# Fitting a small helical binder to an acidic site

How can a protein cover hydrophobic side chains that lie among negative charges? That is the problem at this site on an MmcQ/YjbR family DNA-binding protein, where helices display leucine, valine and alanine beside aspartate and glutamate. Burying nonpolar surface is favorable, but taking water away from a carboxylate has a cost.

Target sequence: MATWGEVARIVGELALTSEPSPHDWRVGKKLLAWERPLRPSEREELARNGSQPPEGDILGVRVSDEGVKFALIDDDPGTYFTTPHFDGYPAVLVNLASISARDLEELITEAWLTQAPRKLVQEFLADSR

Starting minibinder: MSRLEEWPSRLARRYARYLTRKYGGGPEAYRKIARYLMARGFTEEDAREIYEELREEVEAEAR

Backbone model:
């Protein structure tokens, strides 16, 4: 179970990040993660397909490609999901109430590794050895 | 020490396993896994070793 405070903390520990508006996180100018409530039509579609739309807060997170999105959804469909709006877009939607703090930290770190300038990524990886 | 214990994250392991299952452990899975890992500081030799461990794991699950 994760909170918006934990999202902010994790993002704030990574280089070159900012929150230019509430619950909109960037690395440089690139989108990292954001609050993304479902639209009414998206809730209806999930319900029609037999899925239970999450009742709580929803976080969108950039990923390196759609394969990562599908890997997460296949492994834990109660936490990770998507909608047709995001078809072809490398981001995954996250039920904040369901994700562990450790999984959240790993997901946001992976988003940062995808979006951050290569020099900063290389420095991060060297320090992590 | 097993290379699986040295994965950069559980997310990276989930992604690599998904690719191995999707492509049947063939060369397409290897190429995608290697590209992903090398972008994260692993050598090509490391990526091959990790891929081989994942193939064994996936094949064991299929038995």
């Amino acid at each position: 179970m994760a909170t918006w405070g934990e999202v902010a903390r994790i993002v704030g520990e990574l280089a070159l990040t900012s929150e230019p508006s509430p619950h909109d996180w960037r690395v440089g100018k690139k989108l990292l993660a954001w609050e993304r409530p479902l639209r009414p039509s998206e809730r209806e579609e999930l319900a029609r397909n037999g899925s239970q739309p999450p009742e709580g807060d929803i976080l969108g997170v950039r990923v390196s490609d759609e394969g990562v999105k599908f890997a997460l959804i296949d492994d834990d469909p109660g936490t990770y999901f998507t909608t047709p709006h995001f078809d072809g877009y490398p981001a995954v939607l996250v039920n904040l109430a369901s994700i562990s703090a450790r999984d959240l930290e790993e997901l946001i770190t992976e988003a940062w590794l995808t979006q951050a300038p290569r020099k900063l990524v290389q420095e991060f990886l060297a320090d992590s050895r | 020490m097993s290379r699986l214990e040295e994965w950069p994250s559980r997310l990276a392991r989930r992604y690599a396993r998904y690719l191995t299952r999707k492509y049947g452990g063939g060369p397409e899975a290897y190429r995608k896994i290697a590209r992903y890992l090398m972008a994260r500081g692993f050598t090509e030799e490391d990526a091959r070793e990790i891929y081989e461990e994942l193939r064994e794991e996936v094949e064991a699950e299929a038995r």

Nothing here is measured: the structures are computed, and each effect on binding is a judgment drawn from the modelled interface.

Binder residues run from 1 to 63, and every target residue mentioned is numbered 64 or higher. The binder's first helix lies across the site, while its second reaches target E110. Each mutant is made from and compared with the baseline, the best design up to that point.

## The nonpolar patch and neighboring E110

Binder L11, in the first helix, rests against target L72, L107 and E110. One turn along, Y15 hydrogen-bonds to target D65 and covers G67 and V68. Does L11F/Y15K undermine what the baseline does well?

Yes, it is predicted to weaken binding, and the mutant has no reliable pose. Phenylalanine may be too bulky, or lysine a poor substitute for a ring, but the two effects cannot be separated.

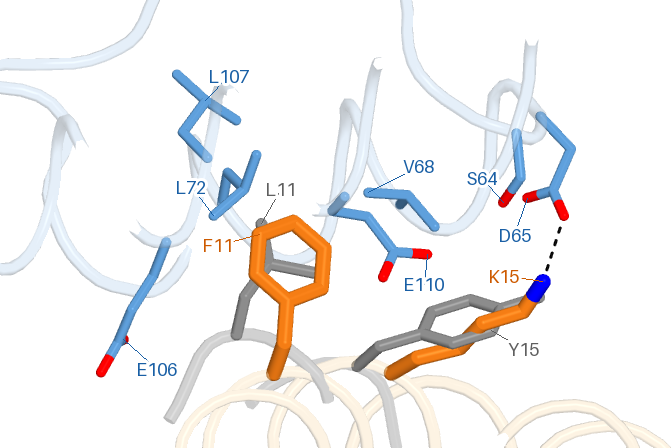
Binder swaps L11F/Y15K, with old side chains in gray, new ones in orange, and target residues including D65, V68, L72 and L107 in blue. Each close-up shows one of several predicted models, with close polar atoms joined by dashes; the discussion ignores those that don't recur across predictions.

Gain, loss or no change from L11N/Y36Q? Amides replace both the leucine beside target L72 and L107 and a second-helix tyrosine that touches and hydrogen-bonds to target E110.

A predicted loss, with no dependable placement on the target. Both swaps remove nonpolar surface, which may leave too little to bury.

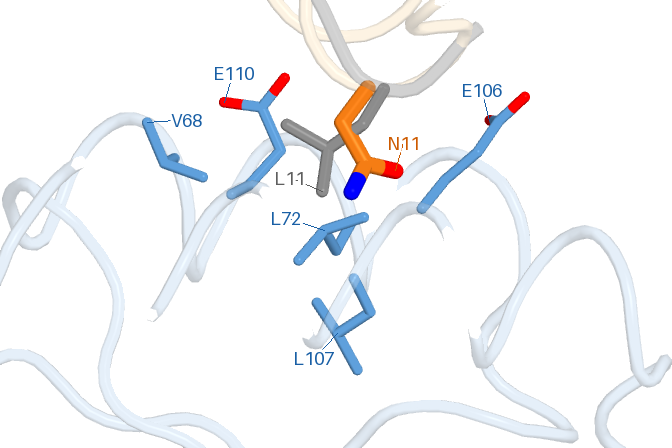
The binder's L11N swap beside target V68, L72, E106, L107 and E110.

Is L11H alone likely to strengthen binding, with histidine where leucine meets target L72, L107 and E110?

No, the prediction is weaker binding, and the pose is uncertain. This single swap shows that position 11 matters in its own right, probably because a flat, polar ring suits the target's leucines less well than a branched hydrocarbon does.

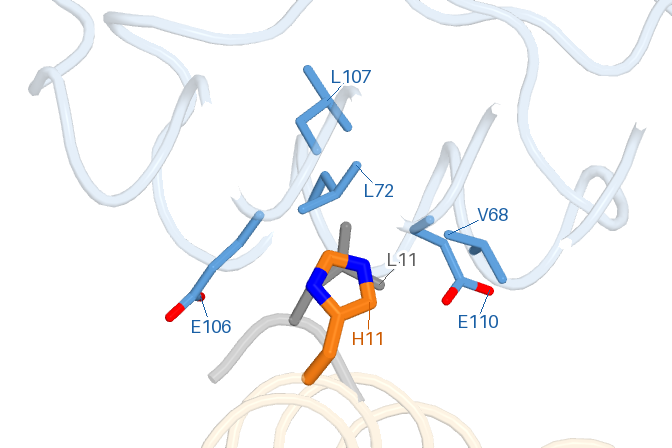
Binder L11H with target V68, L72, E106, L107 and E110.

Y36F removes only the hydroxyl through which binder Y36 hydrogen-bonds to target E110. Would this mutant bind less well than the baseline?

No, it is predicted to bind better, and it becomes the baseline. F36 only grazes target S64, V68 and E110, so added contact does not explain the gain. Perhaps the hydrogen bond does not repay the cost of taking the hydroxyl out of water, particularly as E110 already pairs with binder R40.

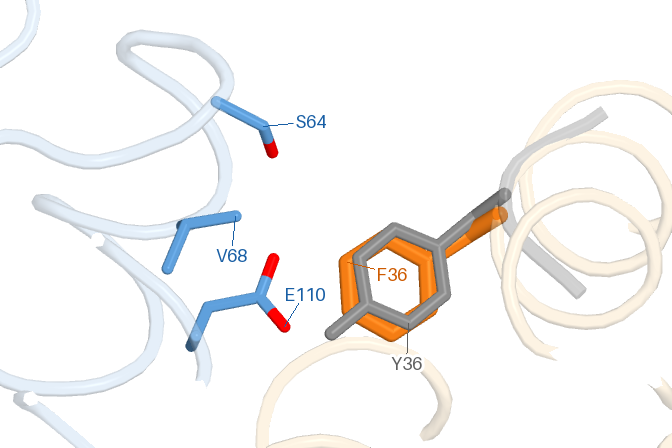
Binder Y36F near target S64, V68 and E110.

D46, in the binder's third helix, has no lasting contact with the target. Does reversing its charge with D46R undermine the baseline?

No, it keeps pace in the predictions, and the swap is not kept. R46 also makes no steady contact, suggesting that positive charge this far from the acidic site adds little.

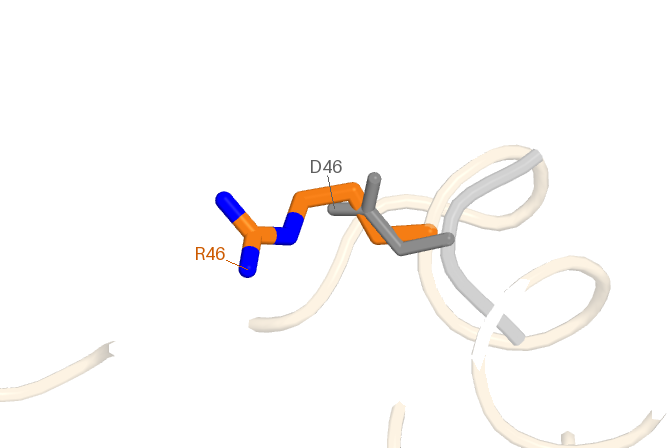
Binder D46R, with no target residue close enough to draw.

Binder L11 lies against target L72, L107 and E110 and makes a backbone hydrogen bond to E106, while R40 forms a salt bridge with E110. Gain, loss or no change from L11N/R40S?

A large computed loss, and no trustworthy pose emerges. The mutant probably gives up nonpolar packing and a charge pair together. With F36 in place, removing R40 also leaves the second helix without a polar partner for E110.

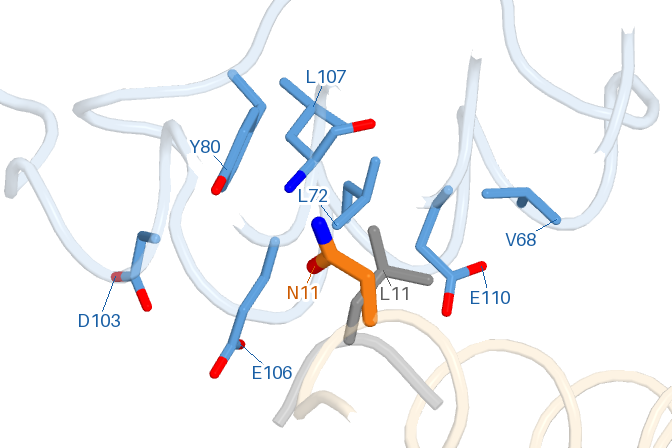
The binder's L11N swap among target residues including L72, Y80, L107 and E110.

## The first-helix tyrosines and the binder's loops

S9, in the loop before the first helix, touches target E106. Y15 hydrogen-bonds to target D65 and lies over G67, V68 and A71. Is S9A/Y15R likely to strengthen binding?

No, it is expected to weaken it, and the binder cannot be placed with confidence. Arginine could in principle pair with D65, but may not replace the ring's packing. S9A could also contribute.

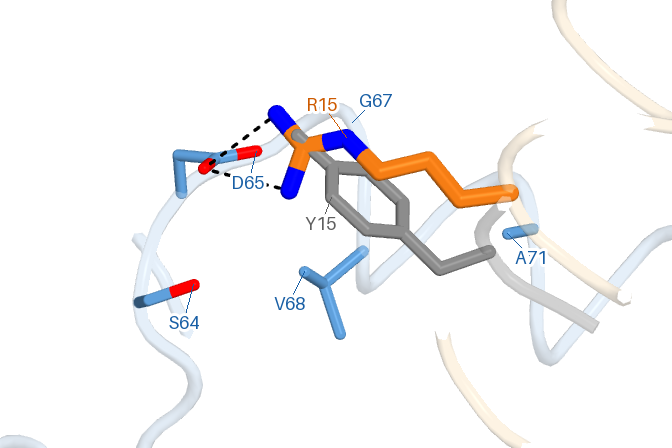
The binder's Y15R swap beside target S64, D65, G67, V68 and A71.

Binder Y18 spreads across target G67, F70, A71 and D74. Would the Y18I mutant bind less well than the baseline?

Yes, less well by prediction, with no settled pose. Glycine and alanine leave a shallow stretch on the target helix, which a broad ring probably covers better than the shorter, branched isoleucine.

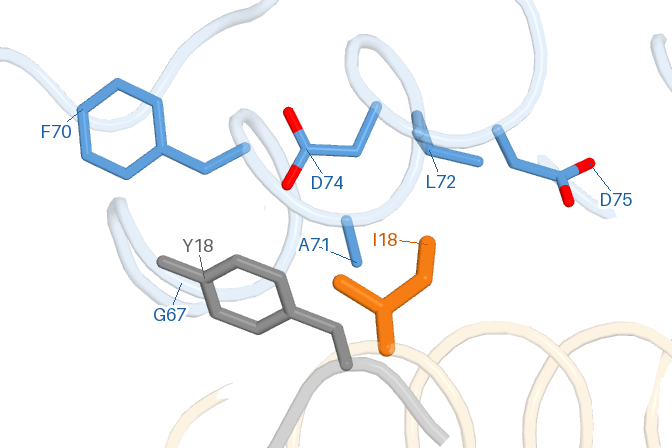
The Y18I mutant laid onto the earlier design's pose, with target residues including G67, F70, A71 and D74.

G41, in the loop after the binder's second helix, only brushes target L125. Does G41I undermine what the baseline achieves?

Yes, predicted binding falls sharply, and no reliable pose remains. So faint a contact hardly explains this. Glycine allows backbone angles that isoleucine resists, so the swap may distort the turn next to R40, or there may simply be no room for a side chain.

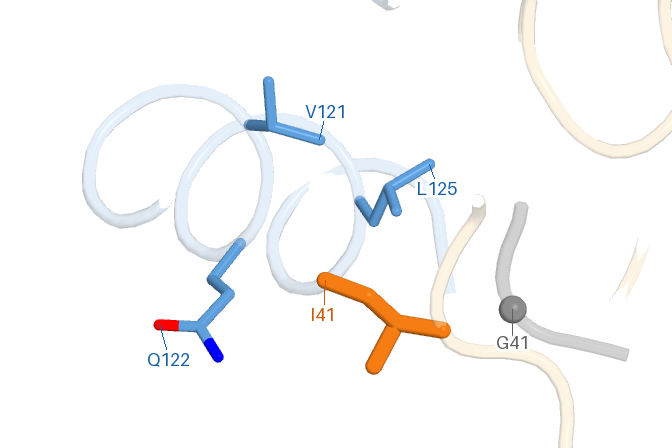
Binder G41I near target V121, Q122 and L125.

## The acidic rim

Binder R14 leans on target D75 and forms salt bridges with D75 and D103, while loop residue F42 has no steady target contact. Gain, loss or no change from R14K/F42V?

A predicted gain, and both swaps join the baseline. K14 keeps the packing and salt bridge at D75 but gives up D103, and V42 stays off the target. The contacts do not explain the improvement, which could come from lysine's fit or from a change within the binder's loop.

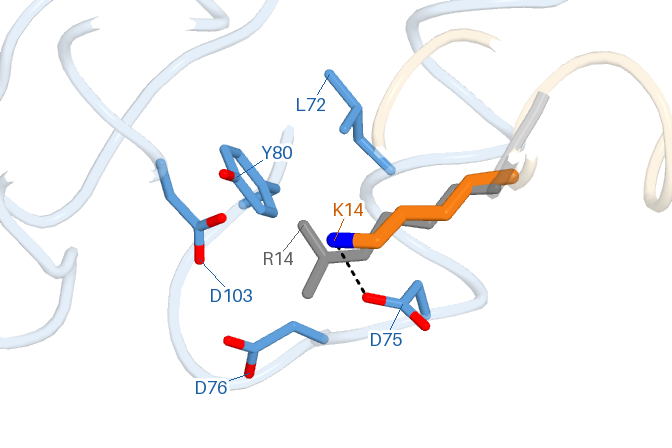
The binder's R14K swap with target L72, D75, D76, Y80 and D103.

Binder R10 forms salt bridges with target D103 and E106, but also lies against the like-charged R102. Y15 hydrogen-bonds to target D65 and touches D65, G67 and V68. Is R10L/Y15F likely to strengthen binding?

No, modelled binding is far weaker. L10 retains packing against R102 and E106 and the backbone hydrogen bond to E106, while F15 covers G67, V68 and A71. Binder R21 gains a salt bridge to target D74, and F36 settles against V68. Apparently neither these contacts nor relief from repulsion offsets losing R10's salt bridges and Y15's hydrogen bond together.

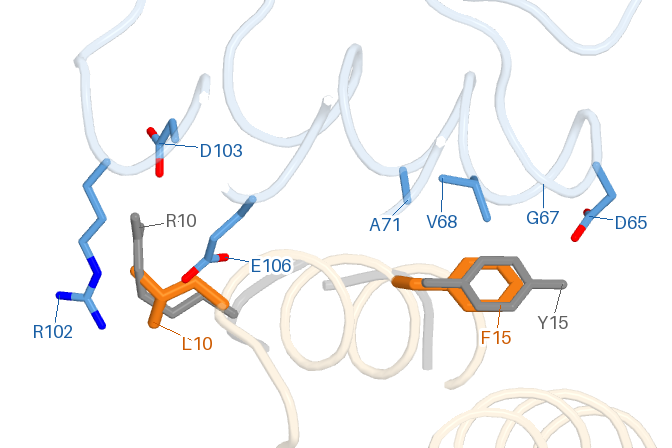
Binder R10L/Y15F with target residues including D65, V68, R102, D103 and E106.

Would Y15R alone bind less well than the baseline, once arginine replaces the tyrosine that meets target D65, G67 and V68?

Yes, it is predicted to bind far less well, and its pose is unresolved. Here the loss belongs to position 15. As with the earlier mutants carrying lysine or arginine there, positive charge seems no substitute for a ring that covers the surface and holds a hydroxyl toward D65.

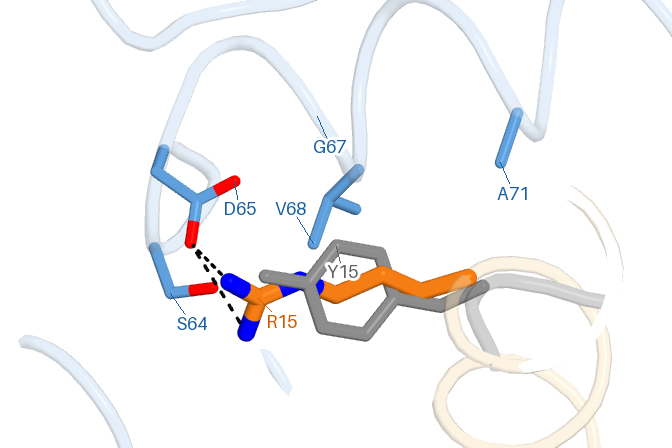
Binder Y15R with target S64, D65, G67, V68 and A71.

In the second helix, R31 has no persistent target contact, while R40 both rests on target E110 and pairs with its charge. Does R31E/R40K undermine the baseline?

Yes, computed binding is weaker. K40 keeps the salt bridge but leans on target L113 instead, and E31 makes no steady contact. Binder L11 and F36 gain packing against target E106 and V68, respectively. Arginine may fit E110 better, or the added negative charge may be unwelcome, but the contacts do not settle it.

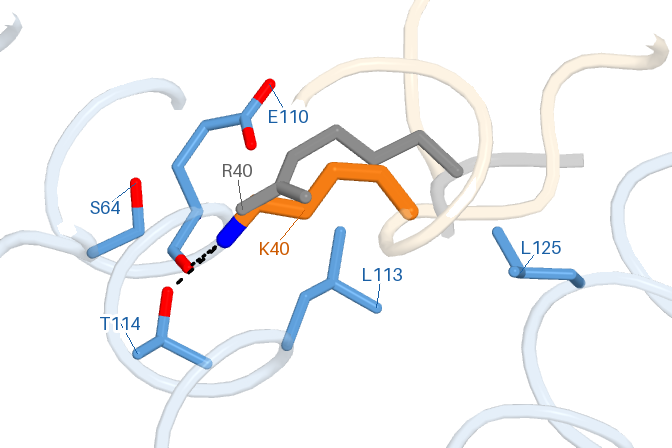
The binder's R40K swap near target S64, E110, L113, T114 and L125.

Binder K14 pairs with target D75, and F36 lightly touches S64, V68 and E110. Gain, loss or no change from K14R/F36Y, which restores both starting residues?

A predicted loss, even though R14 regains its salt bridge to target D103 and Y36 its hydrogen bond and packing at E110. The earlier Y36F result suggests that the hydroxyl bears some of the blame, while arginine's share is unknown. More polar contacts need not make a better interface.

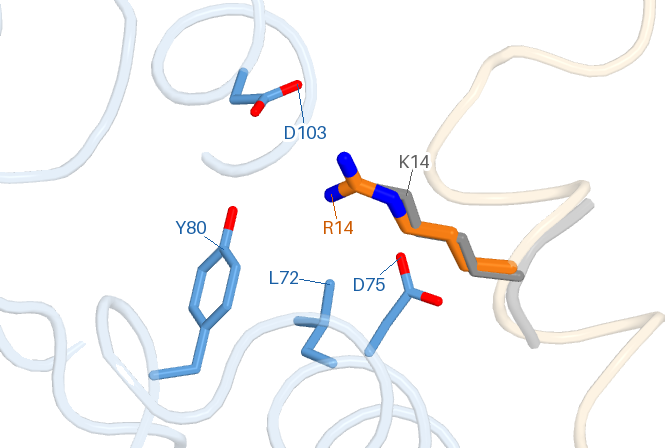
The binder's K14R swap beside target L72, D75, Y80 and D103.

## Along the binder's first and second helices

R17 and R21 sit in the first helix, and neither steadily touches the target. Is R17V/R21K likely to strengthen binding?

Yes, according to the prediction, and the pair is carried forward. Neither new residue makes a lasting target contact, although binder F36 now rests against target E110. Any benefit is probably indirect, perhaps from thinning the crowd of positive charges along the helix.

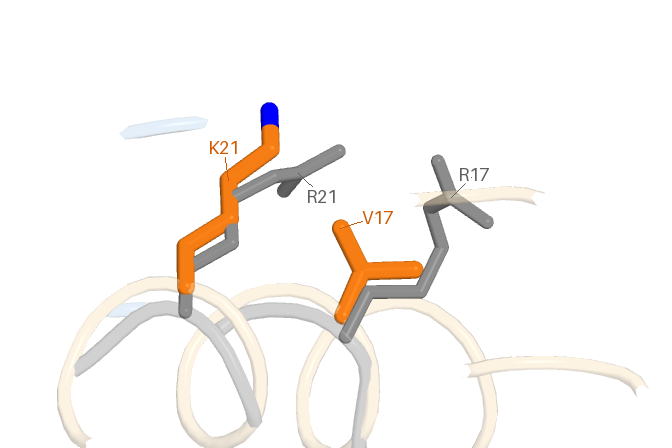
Binder R17V/R21K, with no target residue within drawing distance.

A16 in the first helix and I33 in the second also lack steady target contacts. Would the A16G/I33L mutant bind less well than the baseline?

No, it is expected to bind better, and it becomes the baseline. G16 and L33 remain off the target, while binder Y18 gains contact with target G67 and Y15 stops pressing on D65 but keeps its hydrogen bond. Glycine usually destabilizes a helix and leucine favors one. Together they may adjust how the helices sit, though neither can be credited alone.

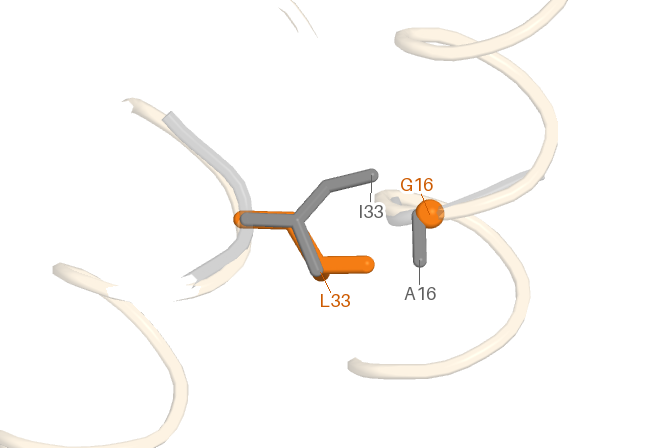
Binder A16G/I33L, with no target residue near enough to show.

Binder L11 fits against target L72, L107 and E110 with a backbone hydrogen bond to E106, and K14 forms a salt bridge with D75. Does L11A/K14R undermine this arrangement?

Yes, predicted binding is much weaker, and the binder shifts. A11 touches target L72 and D75, while R14 lies on A71, D74 and D75 without a salt bridge. Binder R10 leaves target R102 and D103. New contacts from binder Y15 and K32 to target D65, and from M38 to L125, do not compensate. Alanine is plausibly too small to hold the helix in place, especially as earlier designs accommodate R14.

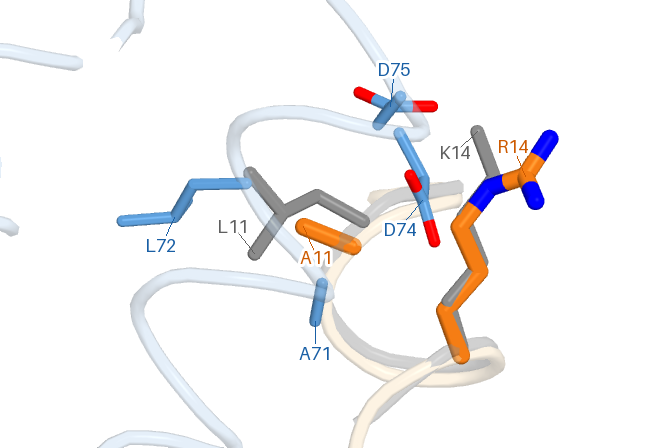
L11A/K14R, with the old binder laid onto the new pose beside target A71, L72, D74 and D75.

## The interface as a whole

The best design carries R14K/A16G/R17V/R21K/I33L/Y36F/F42V. It is predicted to bind far better than the starting design, and its interface is modelled with confidence.

Final sequence: MSRLEEWPSRLARKYGVYLTKKYGGGPEAYRKLARFLMARGVTEEDAREIYEELREEVEAEAR

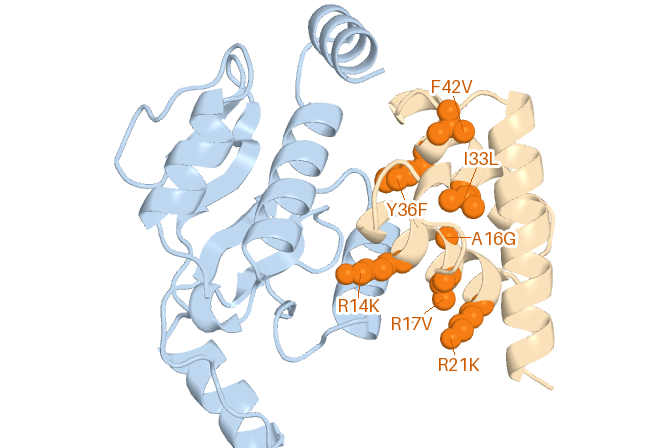
The whole final complex, with the target in pale blue, the binder in pale orange, and side chains that differ from the start as orange spheres.

What does this target want from a binder? The predictions favor a first helix with leucine at position 11 against target L72 and L107, tyrosine at 15 covering G67, V68 and A71 while hydrogen-bonding to D65, and a broad ring at 18 over G67, F70 and A71. On the second helix, they prefer phenylalanine to tyrosine at 36, beside target V68.

Around this packing, the favored designs place positive residues directly against target acids: R10 with D103 and E106, K14 with D75, and R40 with E110. The evidence for those choices comes from paired swaps, as does the indication that positions outside the interface can help.

The predictions argue against replacing L11 with something smaller, bulkier or polar, trading the ring at 15 for a positive charge or the ring at 18 for isoleucine, and putting a bulky, branched residue in place of G41. Even on this acidic surface, they favor close fit and well-placed charges over simply adding positive residues or hydrogen bonds.